# Reshaping a nanobody against a plasmid stabilization protein

The starting design was a 113-residue nanobody, modelled against a plasmid stabilization protein from Campylobacterales, or possibly one domain of it.

Target sequence: MKIEIEYLKKPHKFFAKNSHILTKAQSNQLIIKAIKKILLIEDINVDVKNLKGNLKDYYRVRQGKVRILFEFQNNTIIIKAIVNDIDFRGDVYK

Starting nanobody: QVQLQESGGGLVQAGGSLRLSCAASGNTSSIDSMGWYRQAPGKEREFVAAIIRNGFTNYADSVKGRFTISRDNAKNTVYLQMNSLKPEDTAVYYCASGYLDYWGQGTQVTVSS

Structure prediction before any mutation:
């Protein structure tokens, strides 16, 4: 199984500011684990969900306060994940 | 909760074909991925095939080109078309969903030489 990961602009901006929290390499590993879980290849402990409604083609991977948003592209040779966003979730200032 | 029910197993000669079905019921709006695992006696359960909601598929190397997974989203049903069956395909076939949280009871496939 061959997996290709493409990052759009929002993830690139995230990595430029926050690589001490999540590196691109760490993000690649989370997405690979998520893909294996989604495709039922392996029972892996990763927090992944398929989103609902208008976002039904998207998956969200979460580790701590970091959320990764991606989708599959149909490819006959390569499983391609397109990472649309990486951001924080949490109630840090209330 | 999701309930999974397999059907279509049986006895077939080598080179023959079978079509397995798995119908999901219960909270089916949460279903994304559906797929098949199999377990031969004395062996660990192994991955066979999976399909996600948009139709993207993945196959184990041992069945690629012989087995085809498909789904009917309106019926919440997944199918496994098994062609060119070999004795090595003899196993209990399990339907799986919920990222391997939900399993059917299994259906026996026996391929005689």
């Amino acid at each position: 199984m061959k997996i290709e990961i493409e990052y759009l602009k929002k993830p690139h901006k995230f990595f430029a500011k926050n690589s001490h929290i999540l590196t691109k390499a760490q993000s690649n590993q989370l997405i690979i684990k998520a893909i294996k879980k989604i495709l039922l290849i392996e029972d892996i402990n990763v927090d992944v969900k398929n989103l609902k409604g208008n976002l039904k083609d998207y998956y969200r991977v979460r580790q701590g306060k970091v959320r990764i948003l991606f989708e599959f592209q149909n490819n006959t040779i390569i499983i391609k994940a397109i990472v649309n966003d990486i951001d924080f979730r949490g109630d840090v200032y209330k | 909760q999701v309930q999974l029910q397999e059907s279509g197993g049986g006895l077939v000669q080598a080179g023959g074909s079978l079509r397995l079905s798995c119908a999901a019921s219960g909270n089916t709006s949460s279903i994304d991925s559906m797929g098949w695992y199999r377990q031969a006696p004395g062996k660990e359960r192994e991955f066979v095939a999976a399909i996600i909601r948009n139709g993207f598929t993945n196959y184990a190397d041992s069945v690629k080109g012989r087995f085809t997974i498909s789904r009917d989203n309106a019926k919440n049903t997944v199918y496994l078309q098994m062609n060119s069956l070999k004795p090595e395909d003899t196993a209990v076939y399990y339907c799986a969903s919920g990222y391997l949280d939900y399993w059917g009871q299994g259906t026996q496939v026996t391929v005689s030489s």

Residues are numbered sequentially along each chain, without an antibody numbering scheme. All structures and outcomes here were computed, and none was measured experimentally.

The nanobody sat over a target helix (Lys37 to Leu39) and the following loop (Leu40 to Asp43). Its Ser33, Phe47, Ala50 and Leu100 surrounded target Leu40, while its Tyr99 leaned on the helix. To one side, the binder's CDR2 reached target Asn50, Phe72, Asn74 and Ile79.

Each variant was made from the best design so far, the incumbent, and compared with it. Mutated residues always belong to the binder.

## 1. Two mutations in CDR3

Ala96→Leu with Tyr99→Val was worth a look, because it sharply impaired predicted binding. Ala96 had grazed target Leu40, and Tyr99 had rested against target Lys37 and Ile38. No reliable pose emerged. Leucine may have crowded the interface, or valine fallen short of the helix. The starting design stayed.

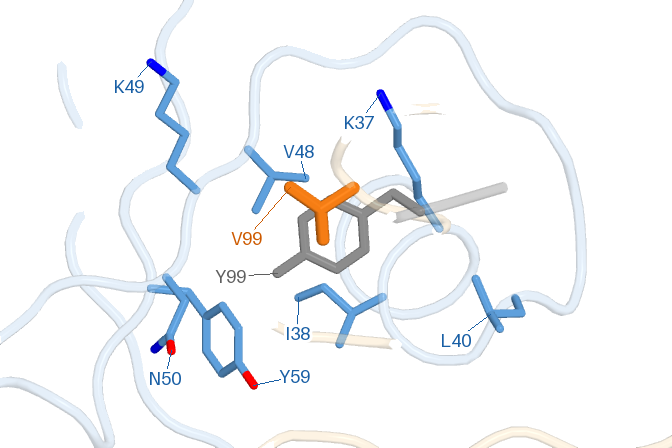
Tyr99→Val near target Lys37 and Ile38, with the old side chain gray, the new one orange and target residues blue. Dashes in these pictures mark polar contacts in a single prediction; the text goes by what most predictions agree on, which may be fewer bonds.

## 2. Positions 33, 99 and 100

Under Ser33→Phe, Tyr99→Val and Leu100→Ile, predicted binding was far worse, and the variant was dropped. Ser33 had hydrogen-bonded to the backbone of target Ile38, which a phenylalanine side chain cannot do. Leu100 had lain along target Leu40, Glu42 and Asp43. With no dependable pose, the three effects remained unresolved.

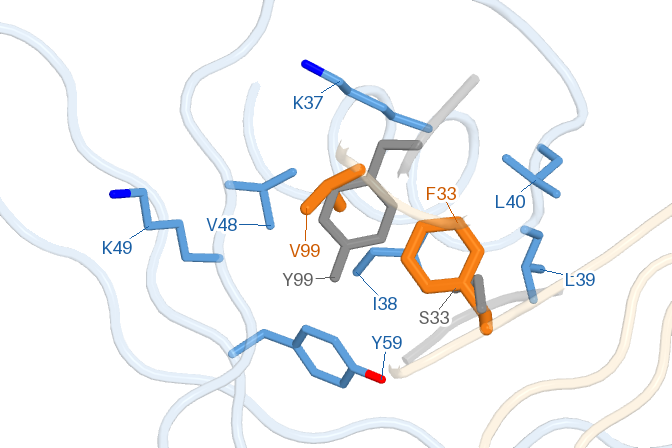
Tyr99→Val and Ser33→Phe near target Lys37, Ile38 and Leu40.

## 3. Polar residues in CDR3

Judged against the incumbent, Gly98→Ser, Tyr99→Glu and Asp101→Ser conferred greatly diminished predicted binding and were discarded. Only Tyr99 had made steady target contact. Its replacement's charge would plausibly suit target Ile38 poorly, though the pose was uncertain and the other mutations could have reshaped the loop.

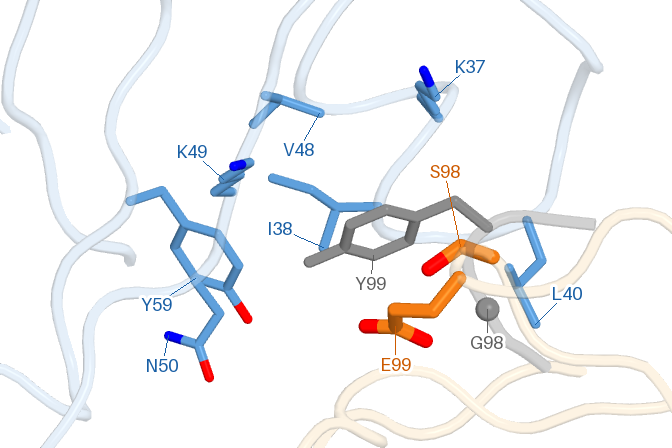
Tyr99→Glu and Gly98→Ser laid onto the incumbent's pose, near target Lys37 and Ile38.

## 4. Positions 32, 33 and 58

Asp32→Tyr, Ser33→Asp and Asn58→Asp rendered the binder much less sticky in the prediction, so the incumbent stood. Asp32 had hydrogen-bonded to target Tyr59, and Asn58 had touched target Leu39. No convincing pose formed. The new aspartates may have been costly, since their charges would face a largely greasy patch.

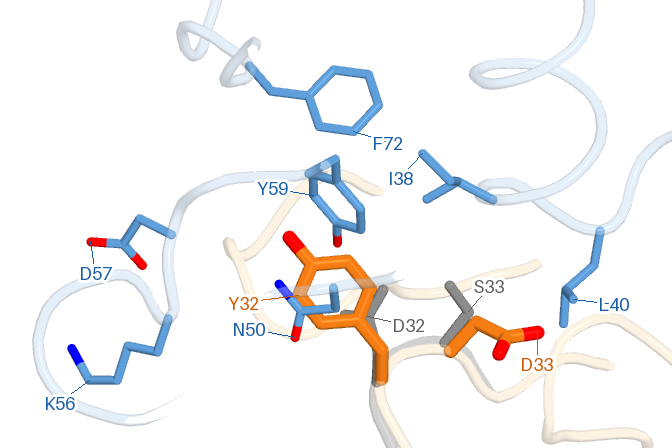
Asp32→Tyr and Ser33→Asp laid onto the incumbent's pose, near target Ile38, Asn50 and Tyr59.

## 5. Positions 35 and 99

Gly35→Leu with Tyr99→Ser merited attention for severely impairing predicted binding. Gly35 had just brushed target Leu40, perhaps leaving little room for a side chain, while serine removed the ring beside the target helix. Either could explain the absence of a settled pose. Neither was kept.

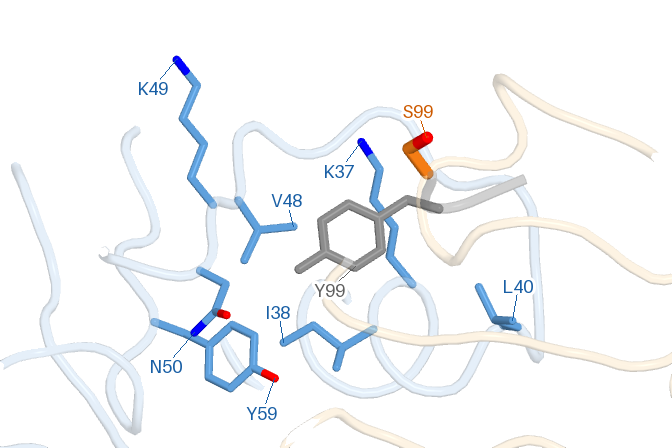
Tyr99→Ser laid onto the incumbent's pose, near target Lys37 and Ile38.

## 6. Positions 53, 99 and 100

With Arg53→Ser, Tyr99→Phe and Leu100→Gly, predicted binding was much weaker, and the incumbent remained. Arg53 had hydrogen-bonded to target Asn50. Phenylalanine preserved a ring, but glycine removed the side chain covering target Leu40. The pose was unreliable, so these losses were only possible causes.

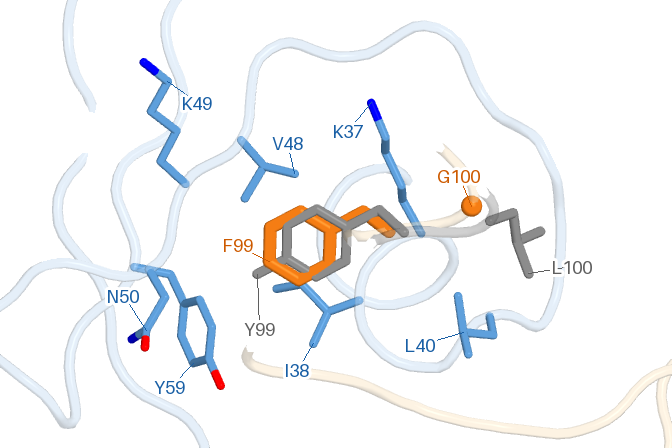
Tyr99→Phe and Leu100→Gly near target Lys37, Ile38 and Leu40.

## 7. Positions 33 and 58

Compared with the incumbent, Ser33→Thr with Asn58→Phe conferred improved predicted binding. Thr33 kept the hydrogen bond to the backbone of target Ile38 and the contact with Leu40, and its extra methyl came with new packing against Ile38. Where Asn58 had met only target Leu39, Phe58 also reached Met1, Ile41 and Ile79.

An aromatic ring suits such a hydrophobic cluster, although the two mutations shared the credit. The gain came despite the binder's Arg53 now lying near target Lys52, a like charge. This variant became the incumbent.

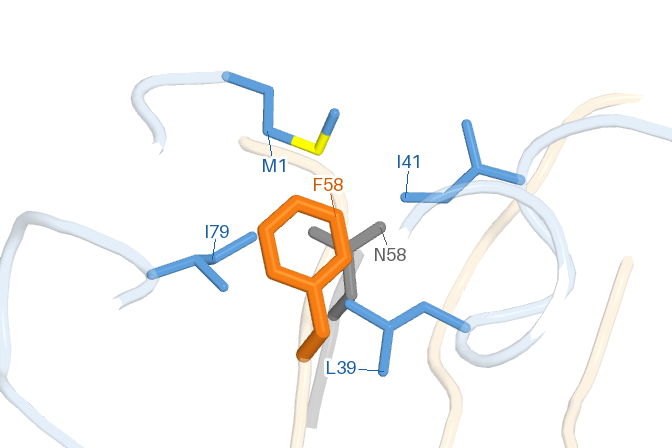
Asn58→Phe among target Met1, Leu39, Ile41 and Ile79.

## 8. Returning to 53, 99 and 100

Arg53→Gly, Tyr99→Phe and Leu100→Val left the binder far less sticky in the model and were rejected. Removing arginine should have relieved any repulsion from target Lys52, yet no trustworthy pose appeared. Any relief may have been outweighed by a looser CDR2, the missing tyrosine hydroxyl or valine's shorter reach toward target Leu40.

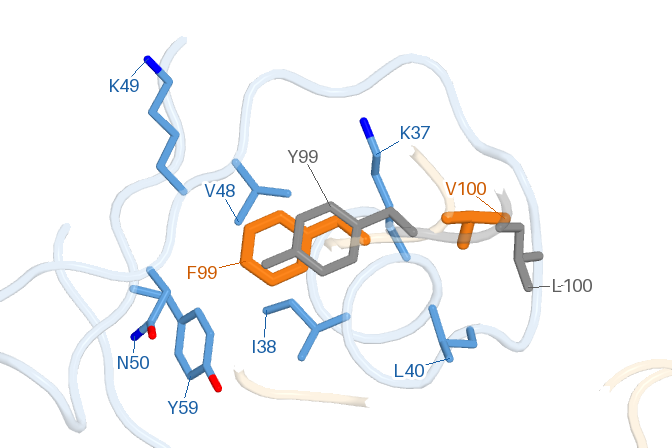
Tyr99→Phe and Leu100→Val near target Lys37, Ile38 and Leu40.

## 9. Arginine at 33 and 100

Thr33→Arg, Tyr99→Leu and Leu100→Arg deserved a look, because they greatly weakened predicted binding. Thr33 and Leu100 had both touched target Leu40. Arginine at 100 might have paired with target Glu42 or Asp43, but no credible pose showed this. Long, charged side chains may have fitted poorly around that leucine. The incumbent held.

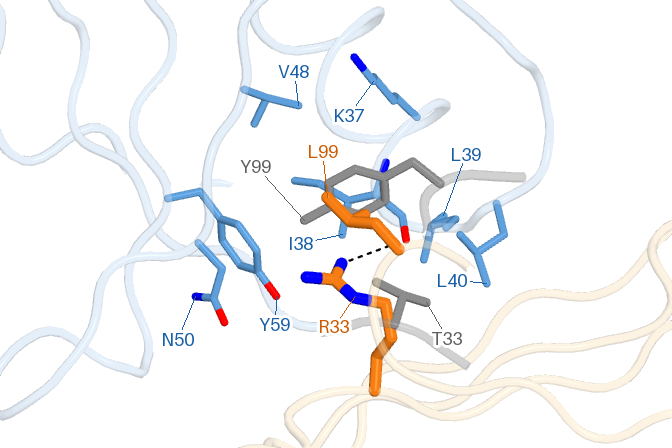
Thr33→Arg and Tyr99→Leu near target Lys37, Ile38 and Leu40.

## 10. Two mutations in CDR1

Under Thr33→Ser and Gly35→Glu, predicted binding was far poorer, with no dependable pose. Serine had already hydrogen-bonded to target Ile38 in the starting design, so suspicion fell on glutamate, which would add bulk and charge beside target Leu40. The pair was set aside.

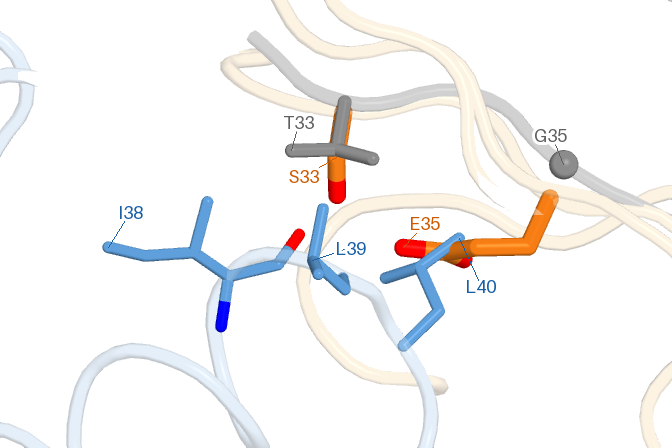
Thr33→Ser and Gly35→Glu laid onto the incumbent's pose, near target Ile38, Leu39 and Leu40.

## 11. Positions 53, 58 and 100

Against the incumbent, Arg53→Trp, Phe58→Asn and Leu100→Tyr conferred markedly diminished predicted binding and were not retained. Trp53 met target Lys56 and Asp57, hydrogen-bonding to the former's backbone, and Tyr100 bonded to the target backbone from Leu40 to Glu42.

However, Asn58 kept only target Ile41 from the hydrophobic cluster. The binder's Tyr37 and Phe47 lost their hold on that isoleucine, and its Ala50 left target Leu39. The new hydrogen bonds apparently could not repay these losses.

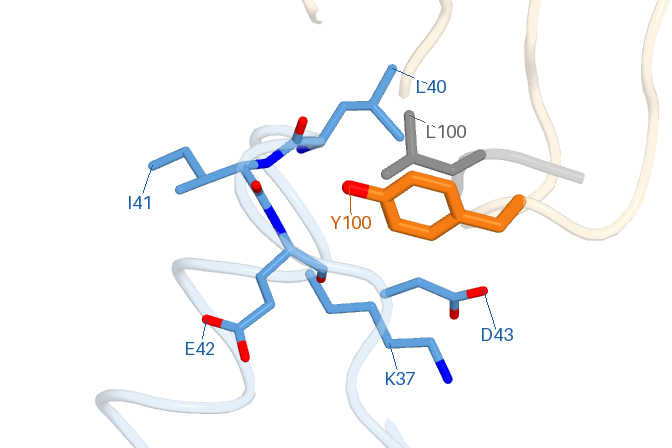
Leu100→Tyr beside target Leu40, Ile41, Glu42 and Asp43.

## 12. Positions 33, 54 and 56

Thr33→Ser, Asn54→His and Phe56→Val rendered the binder stickier in the prediction. Ser33 retained the hydrogen bond to target Ile38 while giving up the extra packing there. His54 rested against target Asp57, replacing asparagine's hydrogen bond. Val56 released target Leu39, kept Phe72 and Asn74, and added Gln73.

The backbone of the binder's Thr57 gained a hydrogen bond to target Asn74, and its Arg53 no longer lay close to target Lys52. The smaller valine may have let CDR2 settle closer, though no mutation was isolated. All three entered the new incumbent.

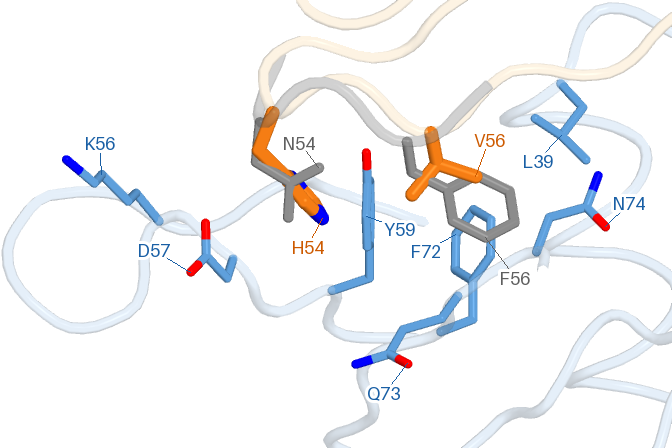
Phe56→Val and Asn54→His near target Asp57, Phe72, Gln73 and Asn74.

## 13. Leucine at 35 and 99

Gly35→Leu with Tyr99→Leu was instructive, because it badly impaired predicted binding and gave no reliable pose. Both leucines offered hydrophobic surface, but shape probably mattered too: one added bulk beside target Leu40, and the other replaced a flat ring against target Lys37 and Ile38. Neither was adopted.

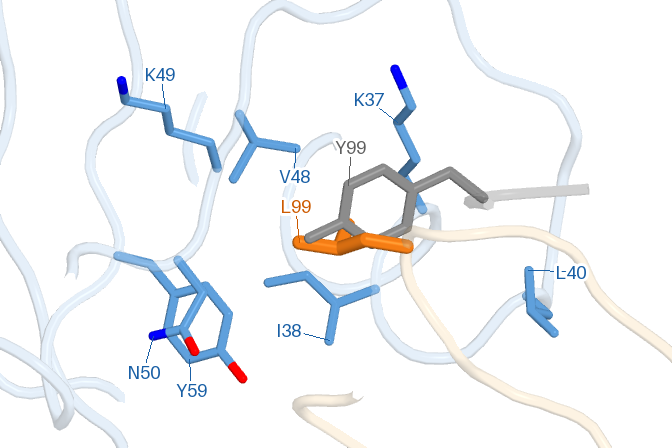
Tyr99→Leu near target Lys37 and Ile38.

## 14. Amides at 33 and 50

With Ser33→Asn and Ala50→Gln, predicted binding was much worse, leaving the incumbent unchanged. Ala50 had nestled against target Leu39 and Leu40, and Ser33 against Leu40. Larger polar amides may have lacked both space and bonding partners there, but no firm pose was available to check.

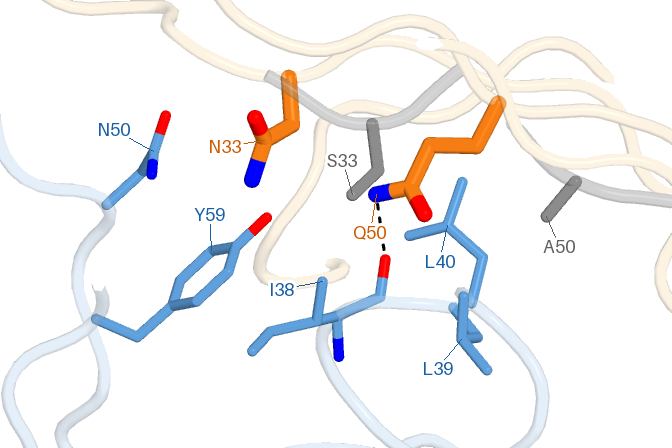
Ala50→Gln and Ser33→Asn near target Ile38, Leu39 and Leu40.

## 15. Positions 34 and 100

Relative to the incumbent, Met34→Ile with Leu100→Trp conferred far weaker predicted binding and was discarded. Position 34 only skimmed target Leu40 either way. Trp100 kept leucine's contacts and added target Lys37. Yet the binder's Tyr37 lost its hydrogen bond to target Ile41, its Ala50 left target Leu40, and its Val56 left target Gln73. The large ring may have nudged the binder out of place.

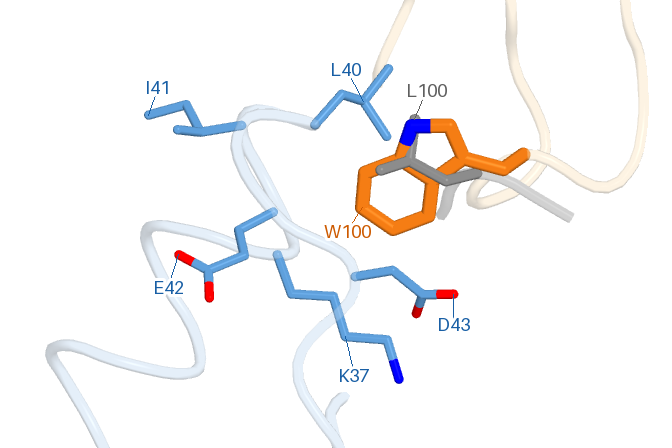
Leu100→Trp beside target Lys37, Leu40, Glu42 and Asp43.

## 16. Positions 52 and 100

Ile52→Phe with Leu100→Lys made the modelled binder far less sticky, so the incumbent stayed. Ile52 had fitted against target Tyr59 and Phe72, where a ring might be too large. Lysine offered a charge complementary to target Glu42 and Asp43 but perhaps covered Leu40 poorly. The uncertain pose left both explanations open.

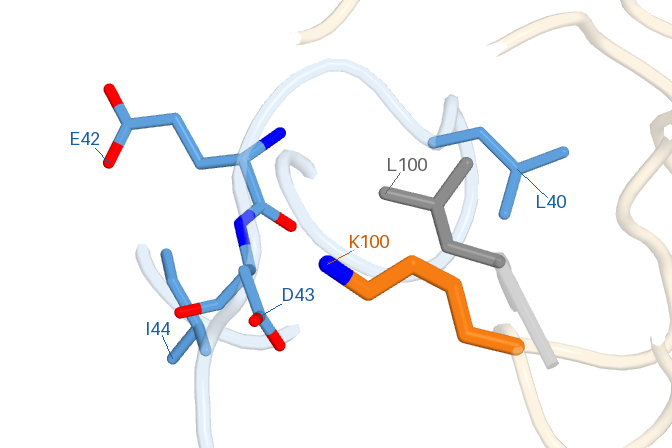
Leu100→Lys near target Leu40, Glu42 and Asp43.

## 17. Positions 32, 35 and 99

Asp32→Leu, Gly35→Lys and Tyr99→Phe were worth examining, because they strongly impaired predicted binding. Leucine could not reproduce Asp32's hydrogen bond to target Tyr59, and lysine would bring bulk and charge toward target Leu40. Without a convincing pose, the cost of tyrosine's lost hydroxyl remained unknown. The variant was dropped.

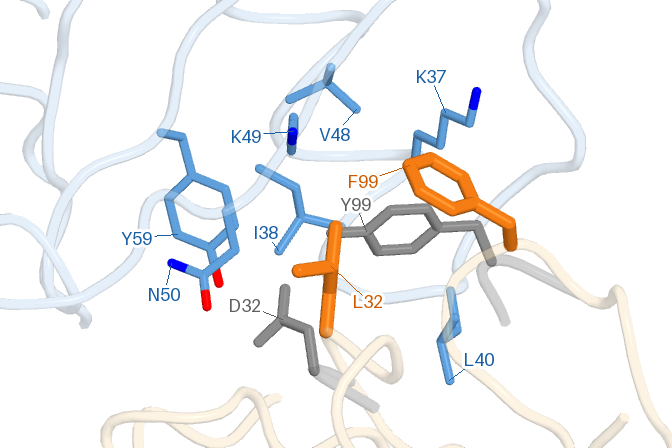
Tyr99→Phe and Asp32→Leu laid onto the incumbent's pose, near target Ile38, Asn50 and Tyr59.

## The resulting design

Variant 12 was the best overall, with a confidently modelled interface and far better predicted binding than the start. It carried Asn54→His, Phe56→Val and Asn58→Phe, all in CDR2, with position 33 back at serine.

Final sequence: QVQLQESGGGLVQAGGSLRLSCAASGNTSSIDSMGWYRQAPGKEREFVAAIIRHGVTFYADSVKGRFTISRDNAKNTVYLQMNSLKPEDTAVYYCASGYLDYWGQGTQVTVSS

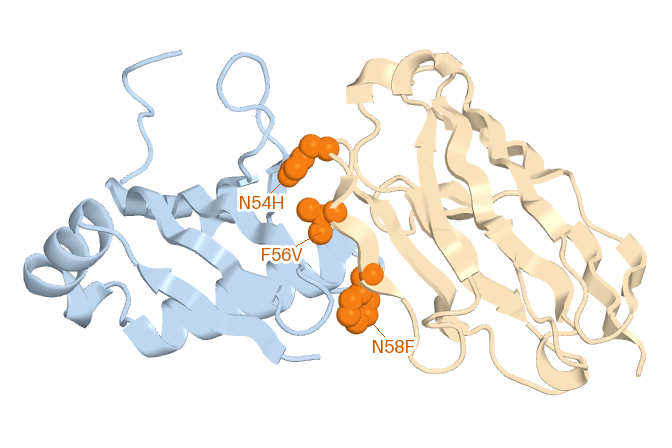
The whole final complex, with the target pale blue, the binder pale orange and side chains differing from the start as orange spheres.

## What this target wants

The predictions favored a close fit around target Leu39, Leu40 and Ile41. On the binder, that meant glycine at 35, alanine at 50, serine or threonine at 33, and leucine at 100. Framework Tyr37 supplied hydrogen bonds to the target backbone, and Phe47 added hydrophobic cover. The binder's Tyr99 lay on the helix, while its Asp32 and Arg53 bonded to target Tyr59 and Asn50, respectively.

In CDR2, they favored an aromatic Phe58 against target Met1, Leu39, Ile41 and Ile79, and Ile52 against target Tyr59 and Phe72. Compact Val56 suited target Phe72 to Asn74, in combination with His54 beside target Asp57.

They disfavored added bulk or charge around target Leu40, and new contacts that displaced existing ones. Every variant altering Gly35, Tyr99 or Leu100 fared far worse, but mutations always came in groups, so these preferences remain inferences about each position.